The target is a DUF4178 domain-containing protein from Flavobacteriaceae.

Target sequence: MFGKKEIFKLDKLKEGFTFKLKKAIWRISEIAEYDWNGDGRSIEYILKSEKSEEAFLEVEVLKGDYEIYFSKAISLDDYILRDAINTEEVIVFNDQFFLEEHYKGAYKNLTNRGSWENLKSYMFYNKSDDVLTIEDWGDGKYEVFYGEEIKTKSIKKITPN

Starting minibinder: MTLKEALEEALPGVNKKFRVRRVLAREVDADRIQVTVKLDDPEDDSDTRLNLVVIYNLKDGSAVIRTKADLDEVADLIEKVIEVIREVA

A model of the two together, with the target as the first chain:
Amino acid sequence: MFGKKEIFKLDKLKEGFTFKLKKAIWRISEIAEYDWNGDGRSIEYILKSEKSEEAFLEVEVLKGDYEIYFSKAISLDDYILRDAINTEEVIVFNDQFFLEEHYKGAYKNLTNRGSWENLKSYMFYNKSDDVLTIEDWGDGKYEVFYGEEIKTKSIKKITPN
Amino acid sequence: MTLKEALEEALPGVNKKFRVRRVLAREVDADRIQVTVKLDDPEDDSDTRLNLVVIYNLKDGSAVIRTKADLDEVADLIEKVIEVIREVA
Repeated sequence: MFGKKEIFKLDKLKEGFTFKLKKAIWRISEIAEYDWNGDGRSIEYILKSEKSEEAFLEVEVLKGDYEIYFSKAISLDDYILRDAINTEEVIVFNDQFFLEEHYKGAYKNLTNRGSWENLKSYMFYNKSDDVLTIEDWGDGKYEVFYGEEIKTKSIKKITPN
Repeated sequence: MTLKEALEEALPGVNKKFRVRRVLAREVDADRIQVTVKLDDPEDDSDTRLNLVVIYNLKDGSAVIRTKADLDEVADLIEKVIEVIREVA
């Protein structure tokens, strides 16, 4: 061992740090925070791969554990999203998703010193426990993510900048 | 003493294969309660996490179960969830 061995808390990583996940190396380009009004707080890392792919890692500290989601943004027509929120189910990628969790809170991009912006989040799961997350920012603005929950051990070789 | 709190107290240790990681509870409508139990298998070398969803109808006593787990493997958890719903709701 020729370098320092450091133990990193997953919710305390910084811009420029890299790690290995899903057979790719990801660099943290931006850091943001969700505040769910007493239902929790999580840190979001906006990630770039060597191939300039964008992904998102959301980390919440729970008692004695982490809850971690890895996802990528996708595009769906707004009427599909509104219908999914209203009926609590949606078909995406030829698979059925059902609403299991929803939250109301706020989001702030810490890297760019953004303001707190309100949103609602709706998390739908399919039979494989893939996660479709619809974020409703108000005024007909939506963002949609497709991903999965992962274990802490899946994140390897955390390296400071 | 919320339903979520009652389930968090009752569910750990019920199932010998799966560890309970988190419990969520919500009202679907006036008649139906949805409970989601987030599980993992601590002895599974794969990075597998899974959900057990129980939608219980308070009016007629029926339940809808959604999970990728083998129903035989989680039957005890399903029964305990319903038991707690009936006691609290």

Every structure here, and every gain, loss or lack of change, is a computational estimate rather than a measurement.

Problem. The starting binder is the first reference, the design to beat. Its Val53, in strand 3, rests against target Glu100. What does Val53→Arg do?

Solution. Predicted affinity is about the same, so valine stays. Arginine forms salt bridges with target Glu100 and Asp129, but binder Asn51 trades Glu100 for Asp129, so the new bonds may partly just redistribute partners.

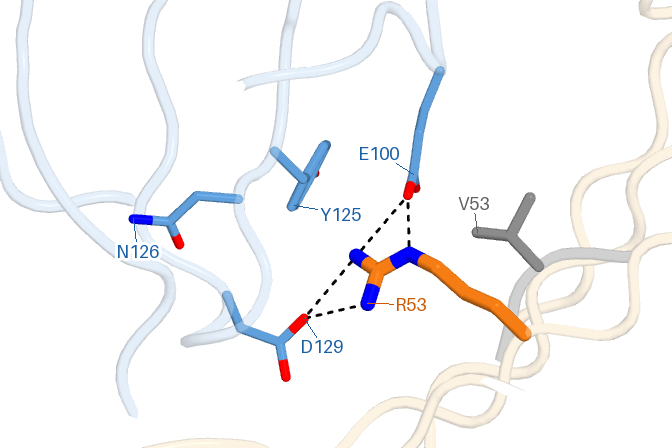
Val53→Arg with target Glu100, Tyr125, Asn126 and Asp129; close-ups show the old side chain gray, the new one orange and target residues blue. The close-ups each come from a single predicted structure, whose polar contacts are dashed; some don't hold up in repeat predictions, and the text doesn't count them.

Problem. Binder Asn51, in strand 3, hydrogen-bonds to target Glu100. How does Asn51→Met fare?

Solution. The mutant ranks far worse. Methionine touches target Glu100 and Glu101 without that bond, and binder Arg49 loses target Asp65. These carboxylates probably need a polar neighbor.

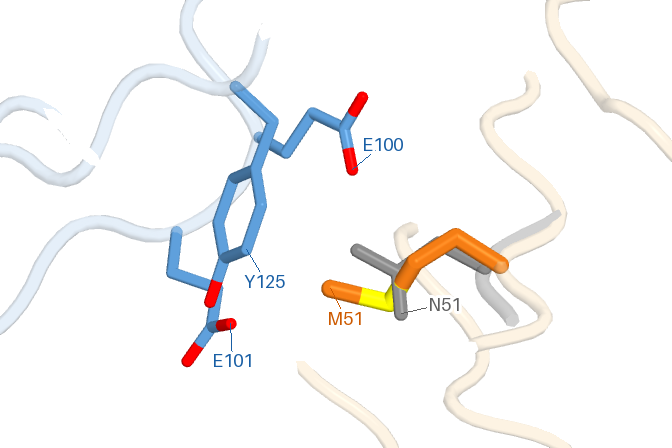
Asn51→Met with target Glu100, Glu101 and Tyr125, the old binder overlaid on the new pose.

Problem. Binder Lys68, in a loop, only grazes target Lys127, Ser128 and Asp129. What follows from Lys68→Thr?

Solution. It is predicted to impair binding. Threonine just brushes Asp129, while binder Arg49 abandons target Asp65 and Glu149 for Glu100. Even a loosely placed positive charge may matter on this acidic surface.

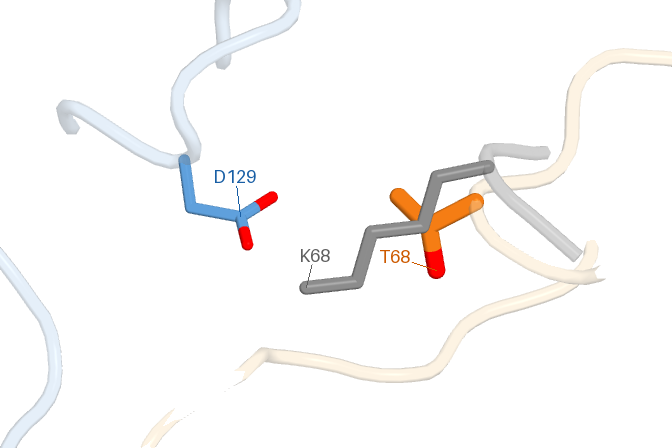
Lys68→Thr with target Asp129, the old binder overlaid on the new pose.

Problem. Binder Gln34, in strand 2, hydrogen-bonds to the backbone of target Leu99. What about Gln34→Met?

Solution. Predicted affinity rises, and this mutant becomes the reference. Methionine lies against target Glu100, binder Arg26 bonds to that residue's backbone, and binder Asp44 and Asp45 engage target Lys151 and Lys153, respectively. Nonpolar contact and these adjustments apparently outweigh the lost bond.

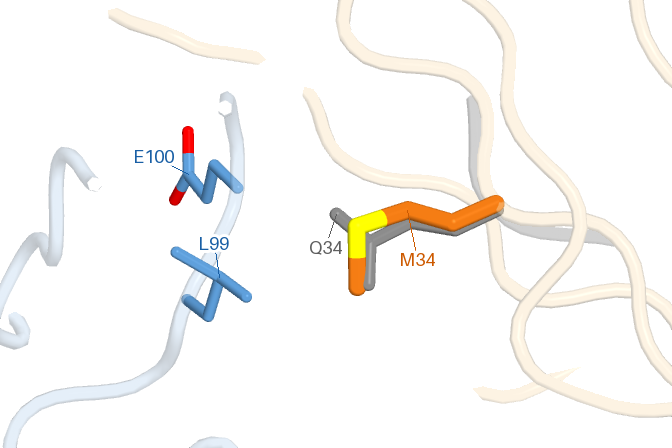
Gln34→Met with target Leu99 and Glu100.

Problem. Binder Arg66, in strand 4, leans on target Phe98. What is the effect of Arg66→Met?

Solution. It is predicted to be very harmful. Methionine still meets Phe98, but binder Arg26 and Val53 lose target His102 and Glu100, respectively. Arginine's charge, which can attract both aromatic rings and acidic surfaces, may be what is missed.

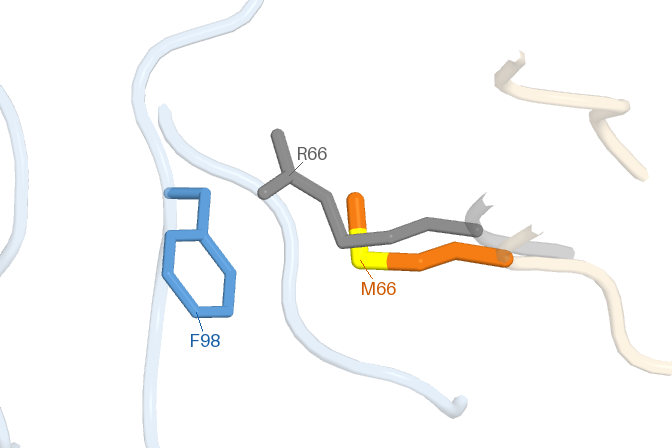
Arg66→Met with target Phe98.

Problem. Binder Lys38, in strand 2, forms salt bridges with target Glu67 and Glu101 and a hydrogen bond with Tyr69. How does Lys38→Arg compare?

Solution. It ranks far worse. Arginine keeps those partners and adds target Tyr125, so its own contacts do not explain the drop. Its bulkier tip may disturb its neighbors: binder Arg21, Arg22 and Arg49 all lose contacts.

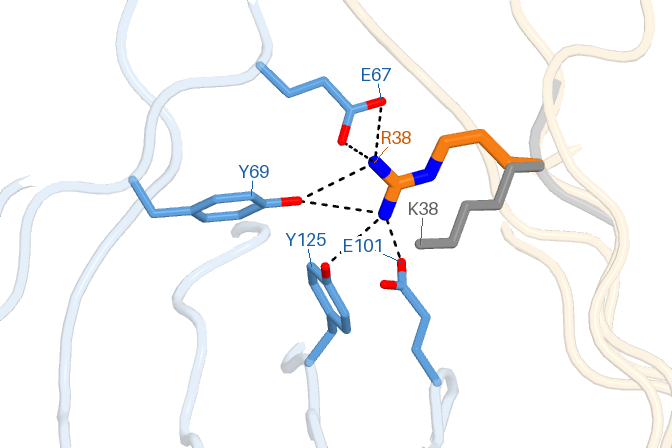
Lys38→Arg with target Glu67, Tyr69, Glu101 and Tyr125, the old binder overlaid on the new pose.

Problem. Binder Arg19, in strand 1, has a salt bridge with target Asp65. What happens with Arg19→Lys?

Solution. The replacement is predicted to be harmless but no help, and arginine stays. Lysine finds no lasting partner, suggesting that this bridge is dispensable.

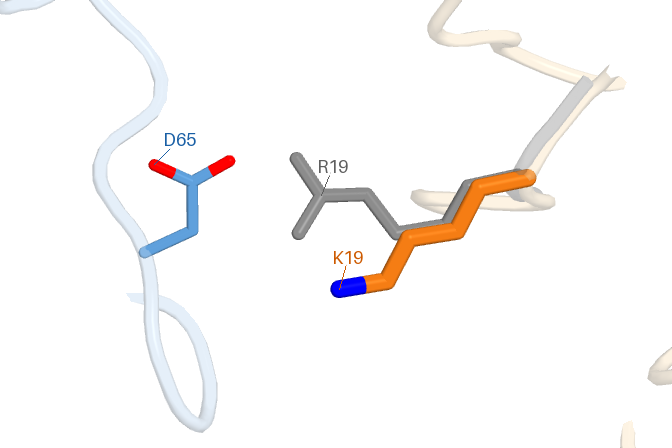
Arg19→Lys with target Asp65.

Problem. Back at binder Lys38, beside target Glu67, Tyr69 and Glu101, what does Lys38→Tyr do?

Solution. Predicted affinity falls steeply. The complex cannot be modelled reliably, leaving its contacts unknown. A neutral ring presumably cannot replace a charge between acidic side chains.

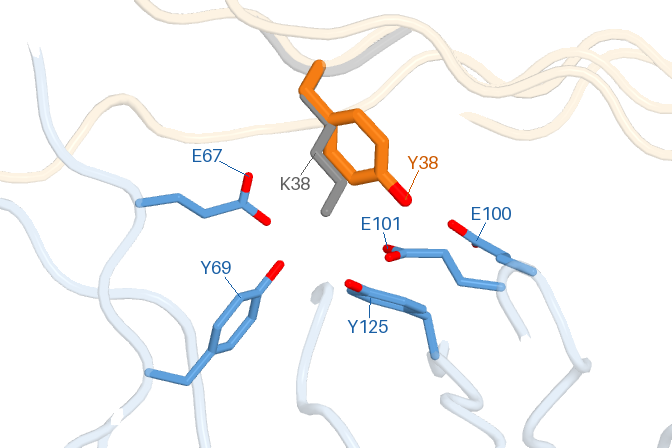
Lys38→Tyr overlaid on the earlier pose, with target Glu67, Tyr69, Glu100, Glu101 and Tyr125.

Problem. Binder Leu24, in strand 1, sits against target Glu101. Where does Leu24→Met rank?

Solution. It ranks worse. Methionine touches target Tyr103 instead, and its flexible, unbranched chain may fill the space less snugly.

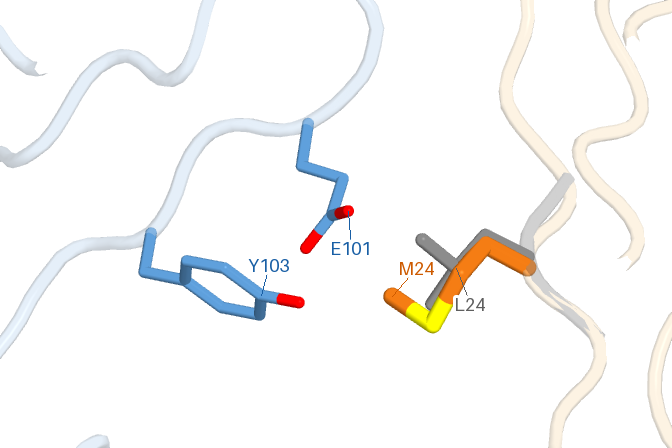
Leu24→Met with target Glu101 and Tyr103.

Problem. How does a larger side chain, Leu24→Trp, fare at the same contact with target Glu101?

Solution. It is predicted to impair binding severely. Tryptophan reaches target Glu101 and Tyr103, but binder Arg26 and Arg49 lose hydrogen bonds to the target's backbone. The ring probably crowds the interface.

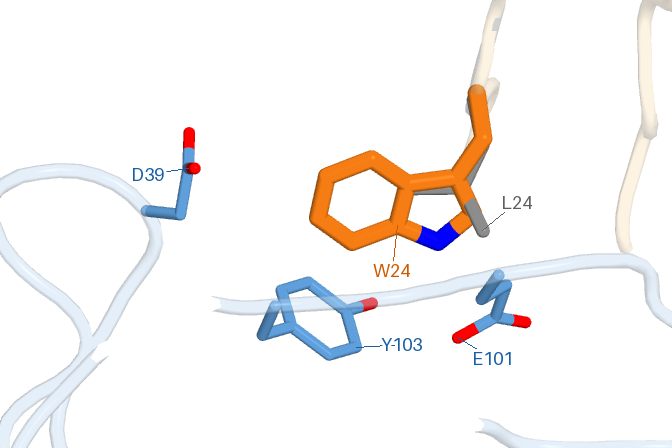
Leu24→Trp with target Asp39, Glu101 and Tyr103.

Problem. And Leu24→Gly, which removes the binder side chain facing target Glu101?

Solution. Predicted affinity falls. Glycine makes no persistent contact, and binder Arg22 no longer rests against target Glu67. A gap or a looser strand could be responsible.

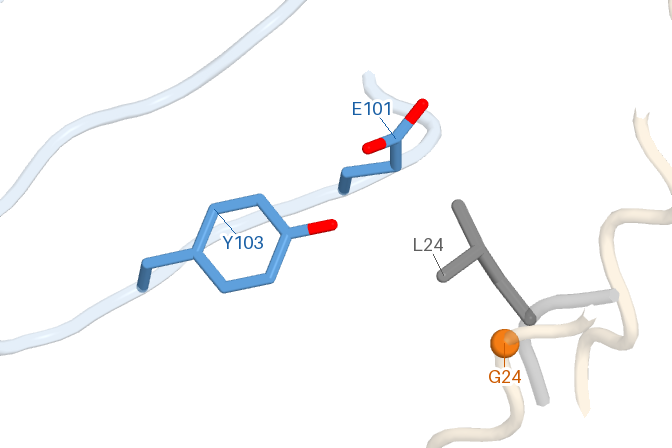
Leu24→Gly with target Glu101 and Tyr103.

Problem. Lys38→Glu reverses the binder charge that meets target Glu67, Tyr69 and Glu101. What results?

Solution. The mutant ranks far worse and yields no trustworthy bound structure. Repulsion from the target's glutamates is the likely cause.

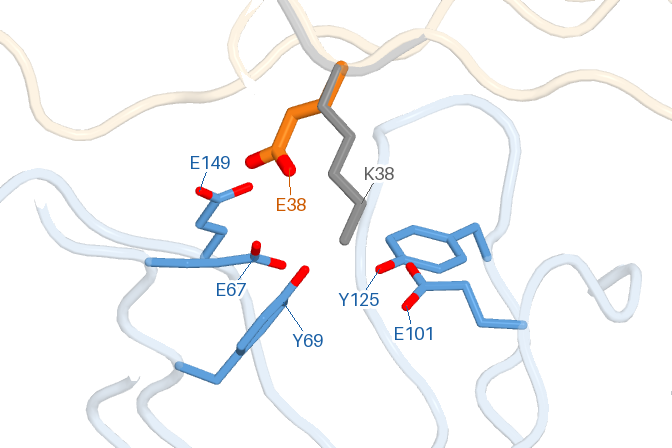
Lys38→Glu overlaid on the earlier pose, with target Glu67, Tyr69, Glu101, Tyr125 and Glu149.

Problem. Binder Asp44, in a loop, hydrogen-bonds through its backbone to target Lys151. What does Asp44→Leu bring?

Solution. It is predicted to improve binding and joins Met34 in the new reference. Leucine has no stable target contact, but the binder repositions: its Lys4 and Arg22 engage target Asp39, while its Arg19 and Arg21 lose salt bridges. The benefit seems indirect, perhaps from the new pose or from shedding negative charge.

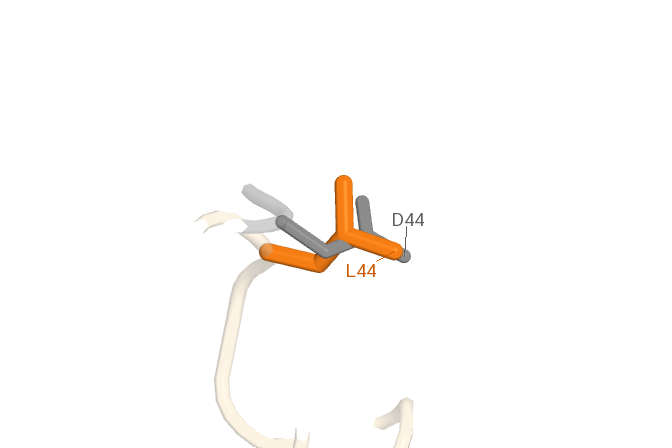
Asp44→Leu, the old binder overlaid on the new pose, with no target residue close enough to draw.

Problem. Binder Arg26, in strand 1, now lies against target His102. How does Arg26→Tyr do?

Solution. This mutant ranks better and becomes the reference. Tyrosine keeps the His102 contact, and a ring may suit histidine better than a flexible cation does. That remains uncertain, since no new partner appears and binder Met34 and Lys38 lose contacts.

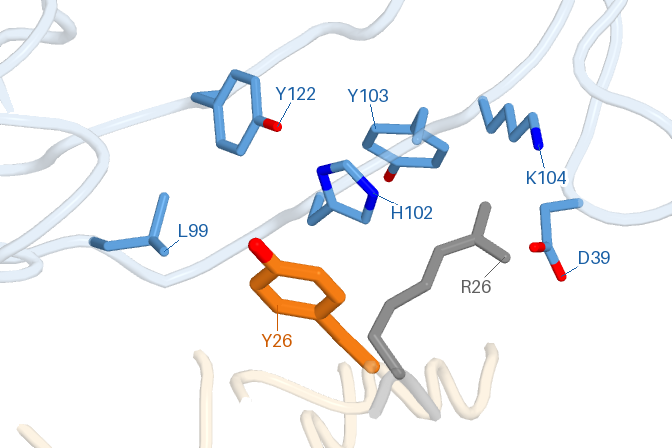
Arg26→Tyr with target Asp39, Leu99, His102, Tyr103, Lys104 and Tyr122.

Problem. Binder loop residue Lys68 now forms salt bridges with target Glu100 and Asp129, bonds to the Asn126 backbone and touches Lys127. What does Lys68→Glu do?

Solution. Predicted affinity falls sharply. Glutamate sits near target Glu100 and probably repels it. As with threonine here, binder Arg49 leaves target Asp65 and Glu149 for Glu100, suggesting that lysine's charge helps keep Arg49 in place.

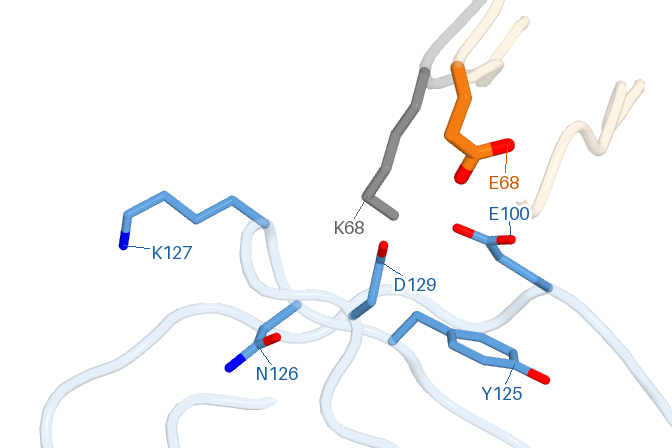
Lys68→Glu with target Glu100, Tyr125, Asn126, Lys127 and Asp129.

Problem. Binder Leu24 now touches target Asp39, Glu101 and Tyr103. What is the effect of Leu24→Ile?

Solution. The ranking hardly changes, and leucine stays. Isoleucine retains Glu101 and Tyr103, though not Asp39. Alongside methionine, tryptophan and glycine, this suggests a preference for a medium-sized, branched side chain.

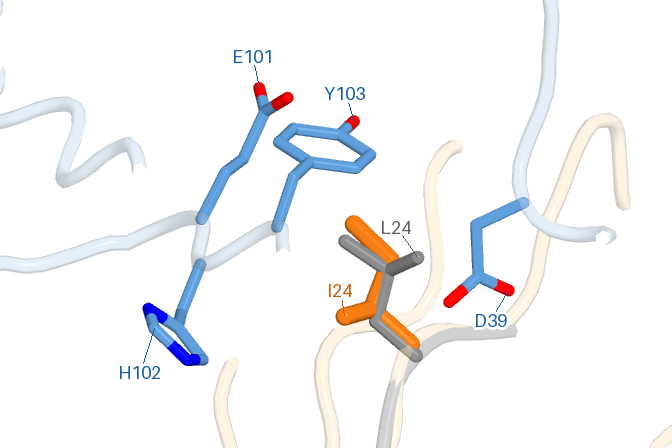
Leu24→Ile with target Asp39, Glu101, His102 and Tyr103.

The best design carries Gln34→Met, Asp44→Leu and Arg26→Tyr. It ranks far better than the start, and its interface is predicted with confidence.

Final sequence: MTLKEALEEALPGVNKKFRVRRVLAYEVDADRIMVTVKLDDPELDSDTRLNLVVIYNLKDGSAVIRTKADLDEVADLIEKVIEVIREVA

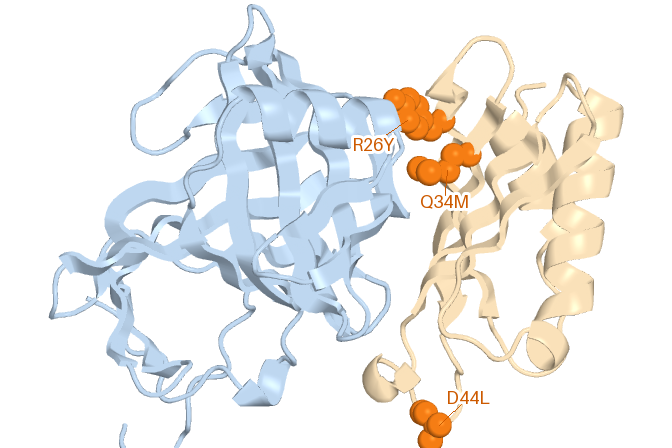
The final complex, with the target pale blue, the binder pale orange and side chains that differ from the start as orange spheres.

The predictions favor a binder that meets this target's acidic strands with well-placed positive and polar groups. Lysine specifically suits binder position 38, between target Glu67 and Glu101. Binder Lys68 serves target Glu100 and Asp129, binder Asn51 hydrogen-bonds to target Glu100 and Glu101, and binder Arg66 covers target Phe98. Binder Arg49, never itself replaced, bridges target Asp65 and Glu149.

Along the target's stretch from Leu99 to Tyr103, the predictions favor fitted, uncharged side chains on the binder: methionine at 34, tyrosine at 26, and leucine or isoleucine at 24. They also prefer leucine to aspartate at binder loop position 44, while positions 19 and 53 tolerate the replacements tried. They argue against acidic residues at 38 or 68, extra bulk at 24 or 38, glycine at 24, and methionine at 24, 51 or 66. Adding contacts or conserving charge does not by itself raise predicted affinity.